# Fitting a helical minibinder to an LprI-like domain

The site on the lysozyme inhibitor LprI-like N-terminal domain-containing protein posed a problem of mixed chemistry. Its first helix was greasy, while other helices set nonpolar side chains among charged ones, so the 84-residue binder had to cover hydrophobic surface without stranding charges away from water. All structures and binding outcomes here were computed, not measured.

Target sequence: MRHLLAILAIFGSITAYAQQHKDPVDIIEERYQRCLAQSSNMYNCATIYYQAIDSALSATIQHLYSHLSAGSVNKLQSDQIAWEEKKEAYFKKIDERVEKLHKSTMQGLDDDMISTDNKAAFLKDRLLELYREYPLG

Starting binder sequence: MKEKLEKLLKVLREQLEDLKKNGEESFDFYQAVFHAAKEYGDDEIAKSFWRSMRKQLSINGYNKENKIKVLKDAIEQLEALIAA

Predicted structure:
């Protein structure tokens, strides 16, 4: 009991992130952390997180297409094509890795949770990149 | 408990050396650490590792250098716990 609590305290001692104005990504991250702290189903937490990030990314791209100058839209379209190819390759690599594990190890030990989280992180990196490269506010 | 913690520590050290040499993919890094935490600890320890490491990497960036930092910090904290 005490050693479990001490181990949790050691690995749970990450610096708190404080923000006066929360952007949508910060809200999604806080919800994910809360889900992981409270839920016995980490895969469900990762799935909800993935869906939220994917939706935020899609909404951001549509917003940019509607509000950027024609020159910036052309740049974004080219960047997005290239990124979609990278995404497809990355997601395929993750899927192949999970399939290989299911054939050779004790599979379903949250491998689906880990893969979903990694896919969401890939989308989040793009979302944050778009925020930096195309500031609208 | 000490014996299991030392086995977990061994896995973390192996992952650190592997990461320095090969620059493992994020999936492989998380897979190895998470499964070791479940095997030599329990589900709550594995969940704590996931929450802590994922949160730190999400703040600072998902790159090799930050994975090394997070893993070194975990190793040092685990070493201190075992020594106490």
């Amino acid at each position: 009991m005490r050693h479990l609590l001490a181990i949790l305290a050691i690995f749970g001692s990450i610096t708190a992130y404080a923000q006066q104005h929360k952007d949508p990504v910060d809200i999604i991250e806080e919800r994910y952390q809360r889900c992981l702290a409270q839920s016995s189903n980490m895969y469900n937490c990762a799935t909800i997180y993935y869906q939220a990030i994917d939706s935020a990314l899609s909404a951001t791209i549509q917003h940019l297409y509607s509000h950027l100058s024609a020159g910036s839209v052309n740049k974004l379209q080219s960047d997005q094509i290239a990124w979609e190819e990278k995404k497809e390759a990355y997601f395929k690599k993750i899927d192949e890795r999970v399939e290989k594990l299911h054939k050779s190890t004790m599979q379903g030990l949250d491998d689906d949770m880990i893969s979903t989280d990694n896919k969401a992180a890939f989308l989040k990196d793009r979302l944050l990149e778009l925020y930096r490269e195309y500031p609208l506010g | 408990m000490k014996e299991k913690l030392e086995k977990l520590l061994k896995v973390l050290r192996e992952q650190l050396e592997d990461l320095k040499k090969n620059g493992e993919e994020s999936f492989d890094f998380y897979q190895a650490v998470f499964h070791a935490a479940k095997e030599y600890g329990d589900d709550e320890i594995a969940k704590s590792f996931w929450r802590s490491m994922r949160k730190q990497l999400s703040i600072n960036g998902y790159n090799k250098e930050n994975k090394i930092k997070v893993l070194k910090d975990a190793i040092e904290q685990l070493e201190a716990l075992i020594a106490a």

Each design changed the best binder so far, called the parent, and was carried forward only if it scored above it.

## The polar edges of helices 2 and 3

Changing arginine 51 to glutamate, in binder helix 3, lowered predicted affinity. The arginine had rested against target Leu36 and Ala37. A shorter, acidic side chain may have covered them less well, but the new complex was too uncertain to read.

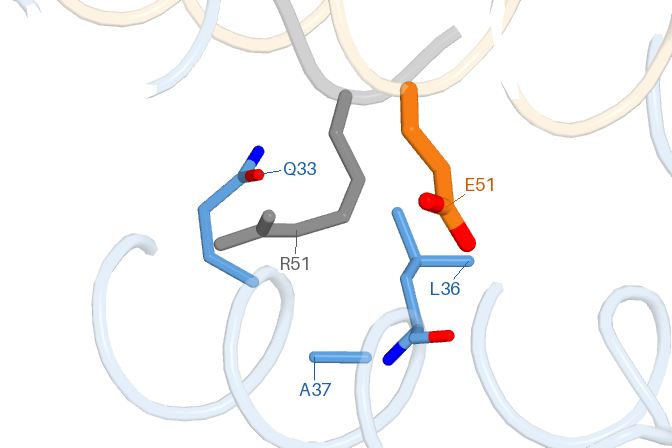
Arginine 51 to glutamate near target Gln33, Leu36 and Ala37, with the old side chain gray, the new one orange and target residues blue. In every panel, a dashed line is a polar contact in that particular model; the text counts only contacts that most of the models share.

With lysine 55 to glutamine, a turn further along, the design scored level with the parent. Contact with target Gln33 faded and the binder shifted, its Phe27 leaving target Arg97 and Val98 and reaching Tyr90. Gains and losses may have cancelled.

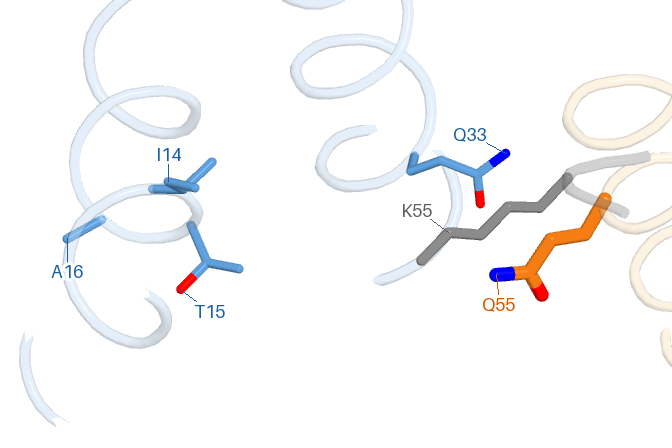
Lysine 55 to glutamine, with target Ile14, Thr15, Ala16 and Gln33.

In helix 2, histidine 35 to serine left predicted affinity essentially unchanged. The hydrogen bond to target Asp111 disappeared and serine found no lasting partner, suggesting that the bond contributed little.

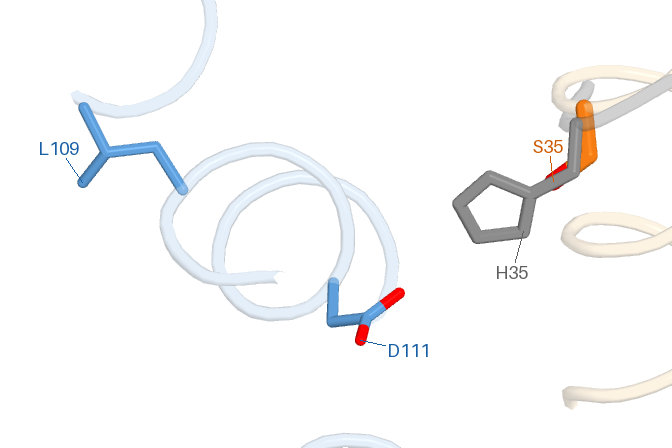
Histidine 35 to serine, with target Leu109 and Asp111.

## The central face and its flanks

Changing arginine 54 to histidine, in helix 3, raised predicted affinity sharply, and this design became the parent. Arginine had lain against target Tyr32, hydrogen-bonded to Tyr49 and formed a salt bridge with Asp117. Histidine nestled against both tyrosines and hydrogen-bonded to target Glu29 and Asp117, while binder Trp50 gained its own bond to Asp117. The compact ring probably suited a pocket that was both aromatic and acidic.

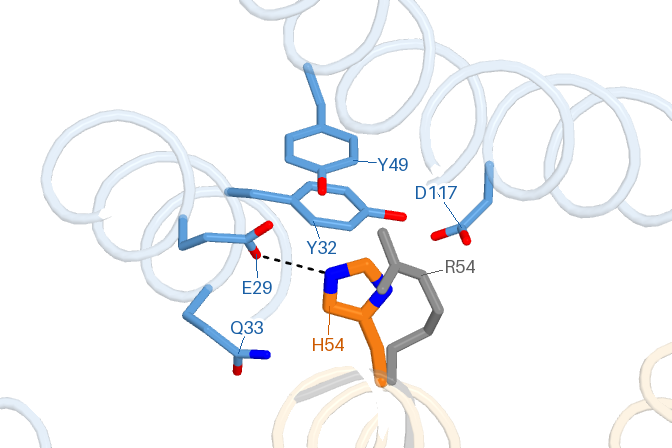
Arginine 54 to histidine among target Glu29, Tyr32, Tyr49 and Asp117.

The design with phenylalanine 27 to leucine, in helix 2, scored far below this parent. The ring had covered target Arg97, Val98, Leu101, Asp111, Ile114 and Ser115. No reliable placement emerged for the variant, so this parent's dependence on that coverage could only be inferred.

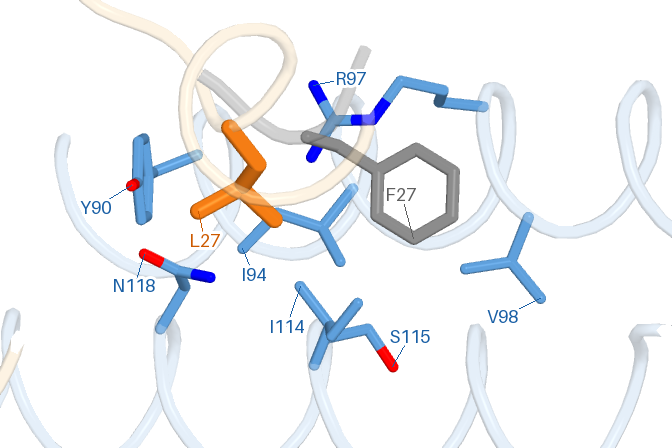
Phenylalanine 27 to leucine, with target Ile94, Arg97, Val98 and Ile114.

Alanine 46 to valine and lysine 47 to valine in helix 3, with leucine 78 to phenylalanine in helix 4, brought predicted affinity down. Binder Lys47 had bonded to the backbone of target Ser39 and leaned on Met42. Both valines only grazed the target, position 78 remained unengaged, and binder His54 lost its bond to target Asp117. The lost bonds were plausible causes, though no change was tested alone.

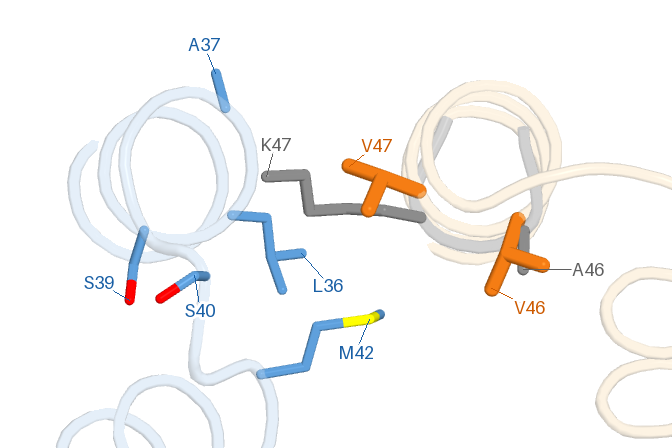
Lysine 47 to valine and alanine 46 to valine, with target Leu36, Ser39 and Met42.

Combining glutamate 25 to arginine in a loop, glycine 41 to isoleucine in helix 2 and serine 58 to aspartate in helix 3 made predicted affinity fall steeply. Binder Glu25 had paired with target Lys93, and Ser58 had made a backbone hydrogen bond to target Lys124. Charge reversal or crowding at the former glycine could have hurt, but the unreliable model could not distinguish causes.

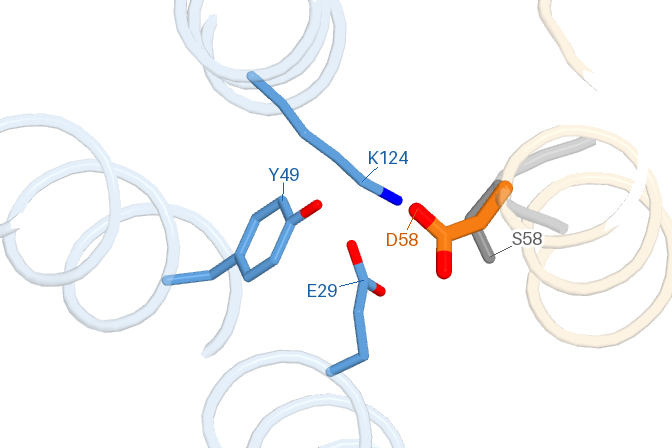
Serine 58 to aspartate, laid onto the parent's pose, with target Glu29, Tyr49 and Lys124.

Glutamine 31 to isoleucine in helix 2, with the loop changes aspartate 42 to serine and tyrosine 62 to arginine, scored above the parent, and all three were kept. Binder Ile31 retained contact with target Leu101 and Ile114, offering them a nonpolar partner, and also met Asp111. Binder Ser42 brushed target Leu4, while Arg62 stayed against target Ala121 and added a salt bridge to Asp125. Better packing and charge pairing may both have helped.

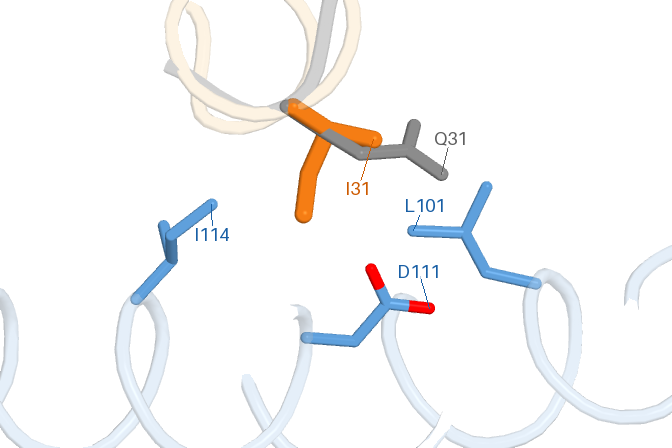
Glutamine 31 to isoleucine, with target Leu101, Asp111 and Ile114.

## The target's N-terminal helix and Asp110

Changing glutamine 56 to leucine, in helix 3, made no appreciable difference to predicted affinity. A hydrogen bond to target Thr15 gave way to a glancing contact with Ile14. Binder Ser58 recovered the bond to target Lys124 that the parent had lost, perhaps compensating.

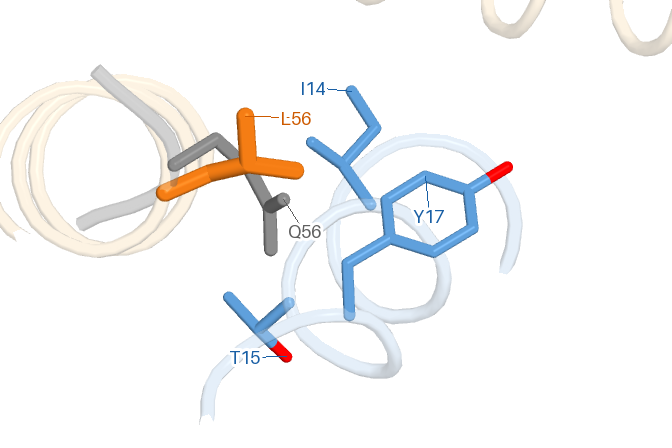
Glutamine 56 to leucine, with target Ile14, Thr15 and Tyr17.

A design carrying lysine 38 to asparagine in helix 2, plus isoleucine 45 to leucine and serine 48 to threonine in helix 3, scored below the parent. Position 38 lost its salt bridge to target Asp110, and position 45 let go of target Leu4, Ile7, Leu8 and Phe11. Either loss could have mattered, whereas binder Ser48 had only faint contacts to lose.

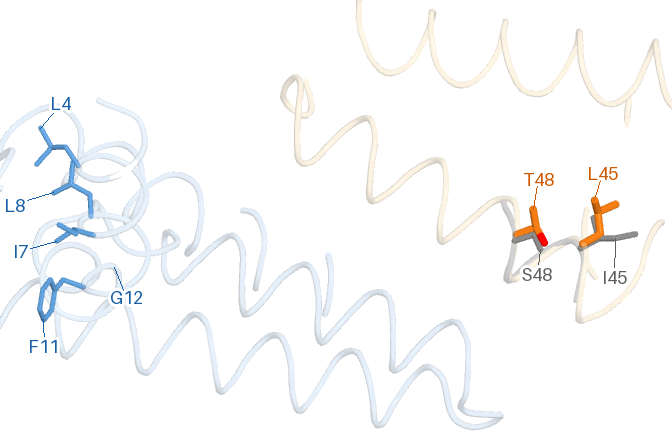
Isoleucine 45 to leucine and serine 48 to threonine, with target Leu4, Ile7, Leu8 and Phe11.

On its own, lysine 38 to glutamate caused a large fall in predicted affinity. The salt bridge to target Asp110 became a close approach of negative charges, so repulsion probably compounded the lost attraction.

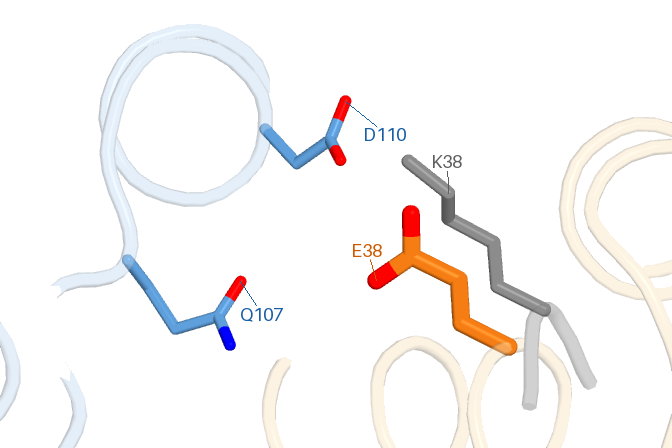
Lysine 38 to glutamate, with target Gln107 and Asp110.

After the change of leucine 8 to valine in binder helix 1, predicted affinity fell. Leucine had reached target Phe11, whereas valine, a carbon shorter, made no stable contact and apparently could not span the gap.

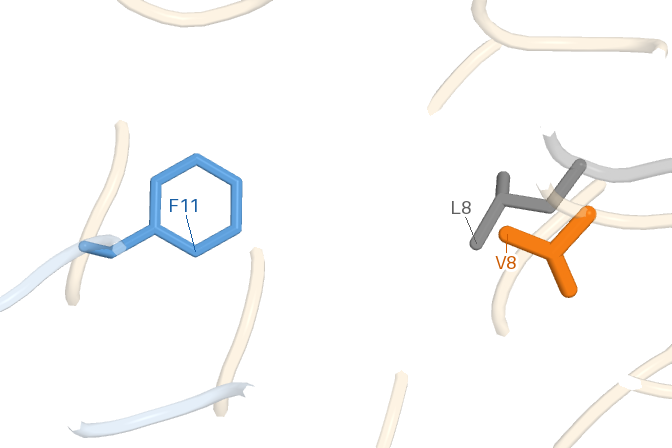
Binder leucine 8 to valine, with target Phe11.

Serine 48 to leucine and isoleucine 59 to valine in helix 3, with alanine 74 to methionine in helix 4, scored on a par with the parent. Binder Ile59 had contacted target Tyr17, and Ala74 had met target Phe11, yet none of the new side chains engaged the target steadily. The contacts did not explain this tolerance.

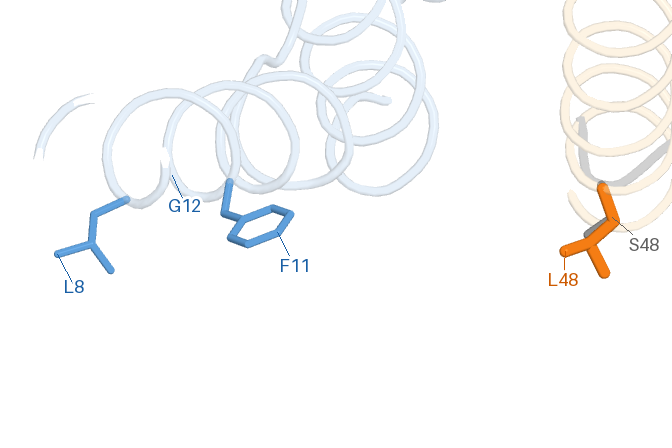
Serine 48 to leucine, with target Leu8, Phe11 and Gly12.

Changing isoleucine 45 to threonine put the design below the parent. Isoleucine had covered target Leu4, Ile7, Leu8 and Phe11, of which threonine merely skimmed Leu8. A smaller, polar side chain seemed a poor match for this greasy helix, even with new contacts from binder Phe49 and Met53.

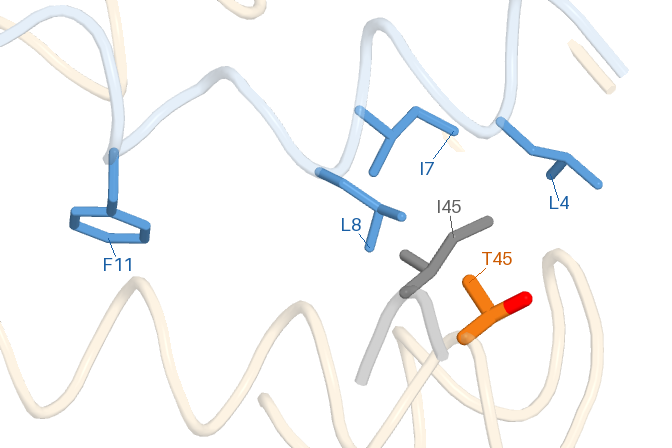
Isoleucine 45 to threonine, with target Leu4, Ile7, Leu8 and Phe11.

## Around target Ile114 and Asp117

Phenylalanine 27 to leucine, now made on the parent carrying Ile31, Ser42 and Arg62, raised predicted affinity and was carried forward. Leucine retained target Ile94, Arg97 and Ile114, gave up Val98, Leu101 and Ser115, and added Asn118. The same change had scored far below an earlier parent, so its effect depended on context. Binder Ile31, a turn away and covering target Leu101, may have made the ring dispensable, although its role was never isolated.

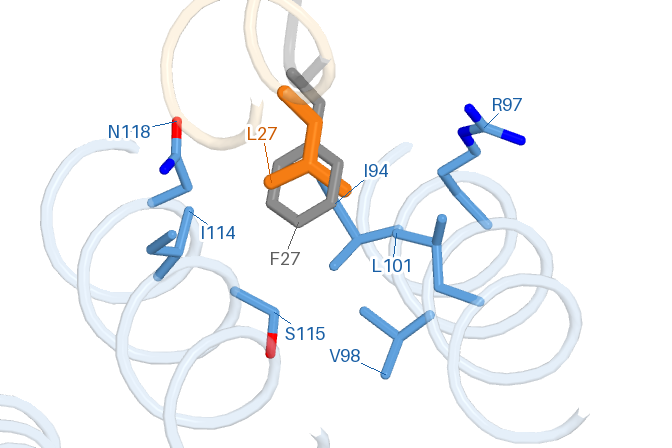
Phenylalanine 27 to leucine, with target Ile94, Arg97, Leu101, Ile114 and Asn118.

With histidine 54 to tyrosine, predicted affinity dropped sharply. Tyrosine hydrogen-bonded to target Tyr49 and lay against Asp117, but histidine's bonds to Glu29 and Asp117 were gone. As with arginine, the longer side chain probably lacked the geometry to link both acids.

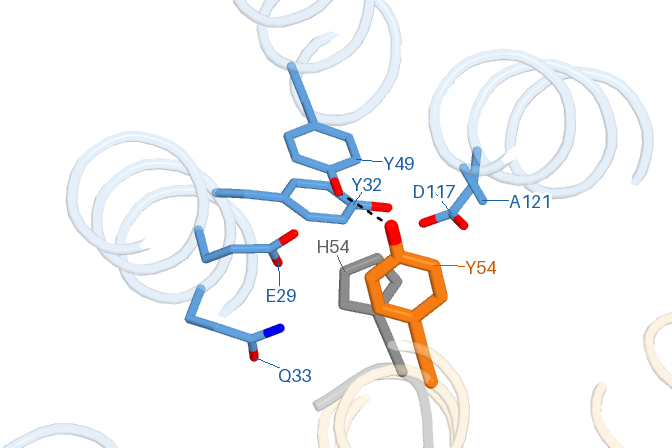
Histidine 54 to tyrosine among target Glu29, Tyr32, Tyr49 and Asp117.

Tryptophan 50 to phenylalanine, in helix 3, scored below the parent. Phenylalanine preserved the packing against target Met42, Met113, Ile114 and Asp117 and even added Leu36. It had no ring NH to donate to Asp117, however, which likely explained the loss.

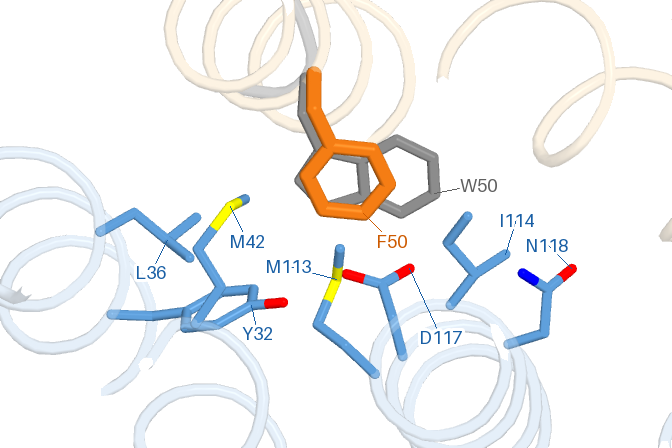
Tryptophan 50 to phenylalanine, with target Leu36, Met42, Met113, Ile114 and Asp117.

Serine 26 to glutamate in helix 2, together with glutamate 44 to glutamine and arginine 51 to glutamate in helix 3, lowered predicted affinity. Binder Glu26 and Gln44 made only marginal contacts. Position 51 kept its backbone bond to target Gln33 but lost its other bond to that residue, and traded packing against target Ala37 for a bond to its backbone. The fall echoed the earlier lone change at 51, though the accompanying changes may have contributed.

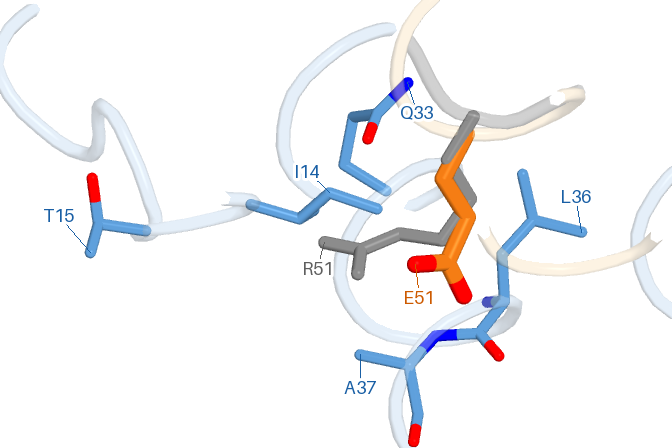
Arginine 51 to glutamate, with target Gln33, Leu36 and Ala37.

## The whole interface

The best design combined arginine 54 to histidine, glutamine 31 to isoleucine, aspartate 42 to serine, tyrosine 62 to arginine and phenylalanine 27 to leucine. It scored far above the start, with a confidently modelled interface in which binder Arg62 now paired with target Asp117.

Final binder sequence: MKEKLEKLLKVLREQLEDLKKNGEESLDFYIAVFHAAKEYGSDEIAKSFWRSMHKQLSINGRNKENKIKVLKDAIEQLEALIAA

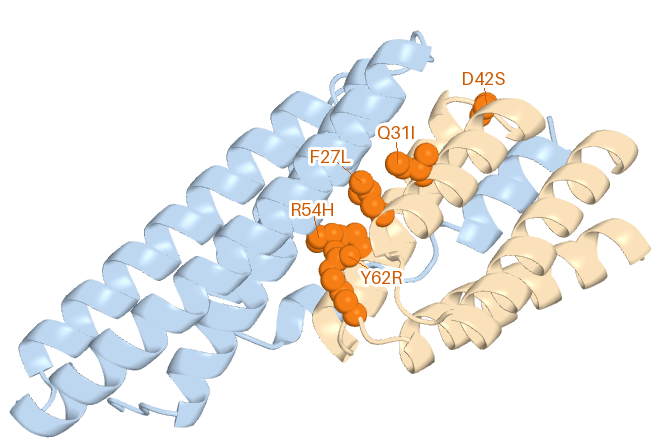
The final complex, with the target pale blue, the binder pale orange and side chains that differ from the start as orange spheres.

The predictions favored rings that could both pack and hydrogen-bond around target Asp117, namely histidine at binder position 54 and tryptophan at 50. They also favored lysine at 38 opposite target Asp110, arginine over glutamate at 51, and nonpolar side chains with enough reach, binder Leu8 and Ile45, against the target's first helix. Leucine at 27 was preferred only once Ile31, Ser42 and Arg62 were present, while positions 35, 55 and 56 tolerated the changes tried. By these predictions, the things to avoid were an acid facing target Asp110, tyrosine at 54, loss of the donor at 50, and shorter or more polar side chains at 8 and 45.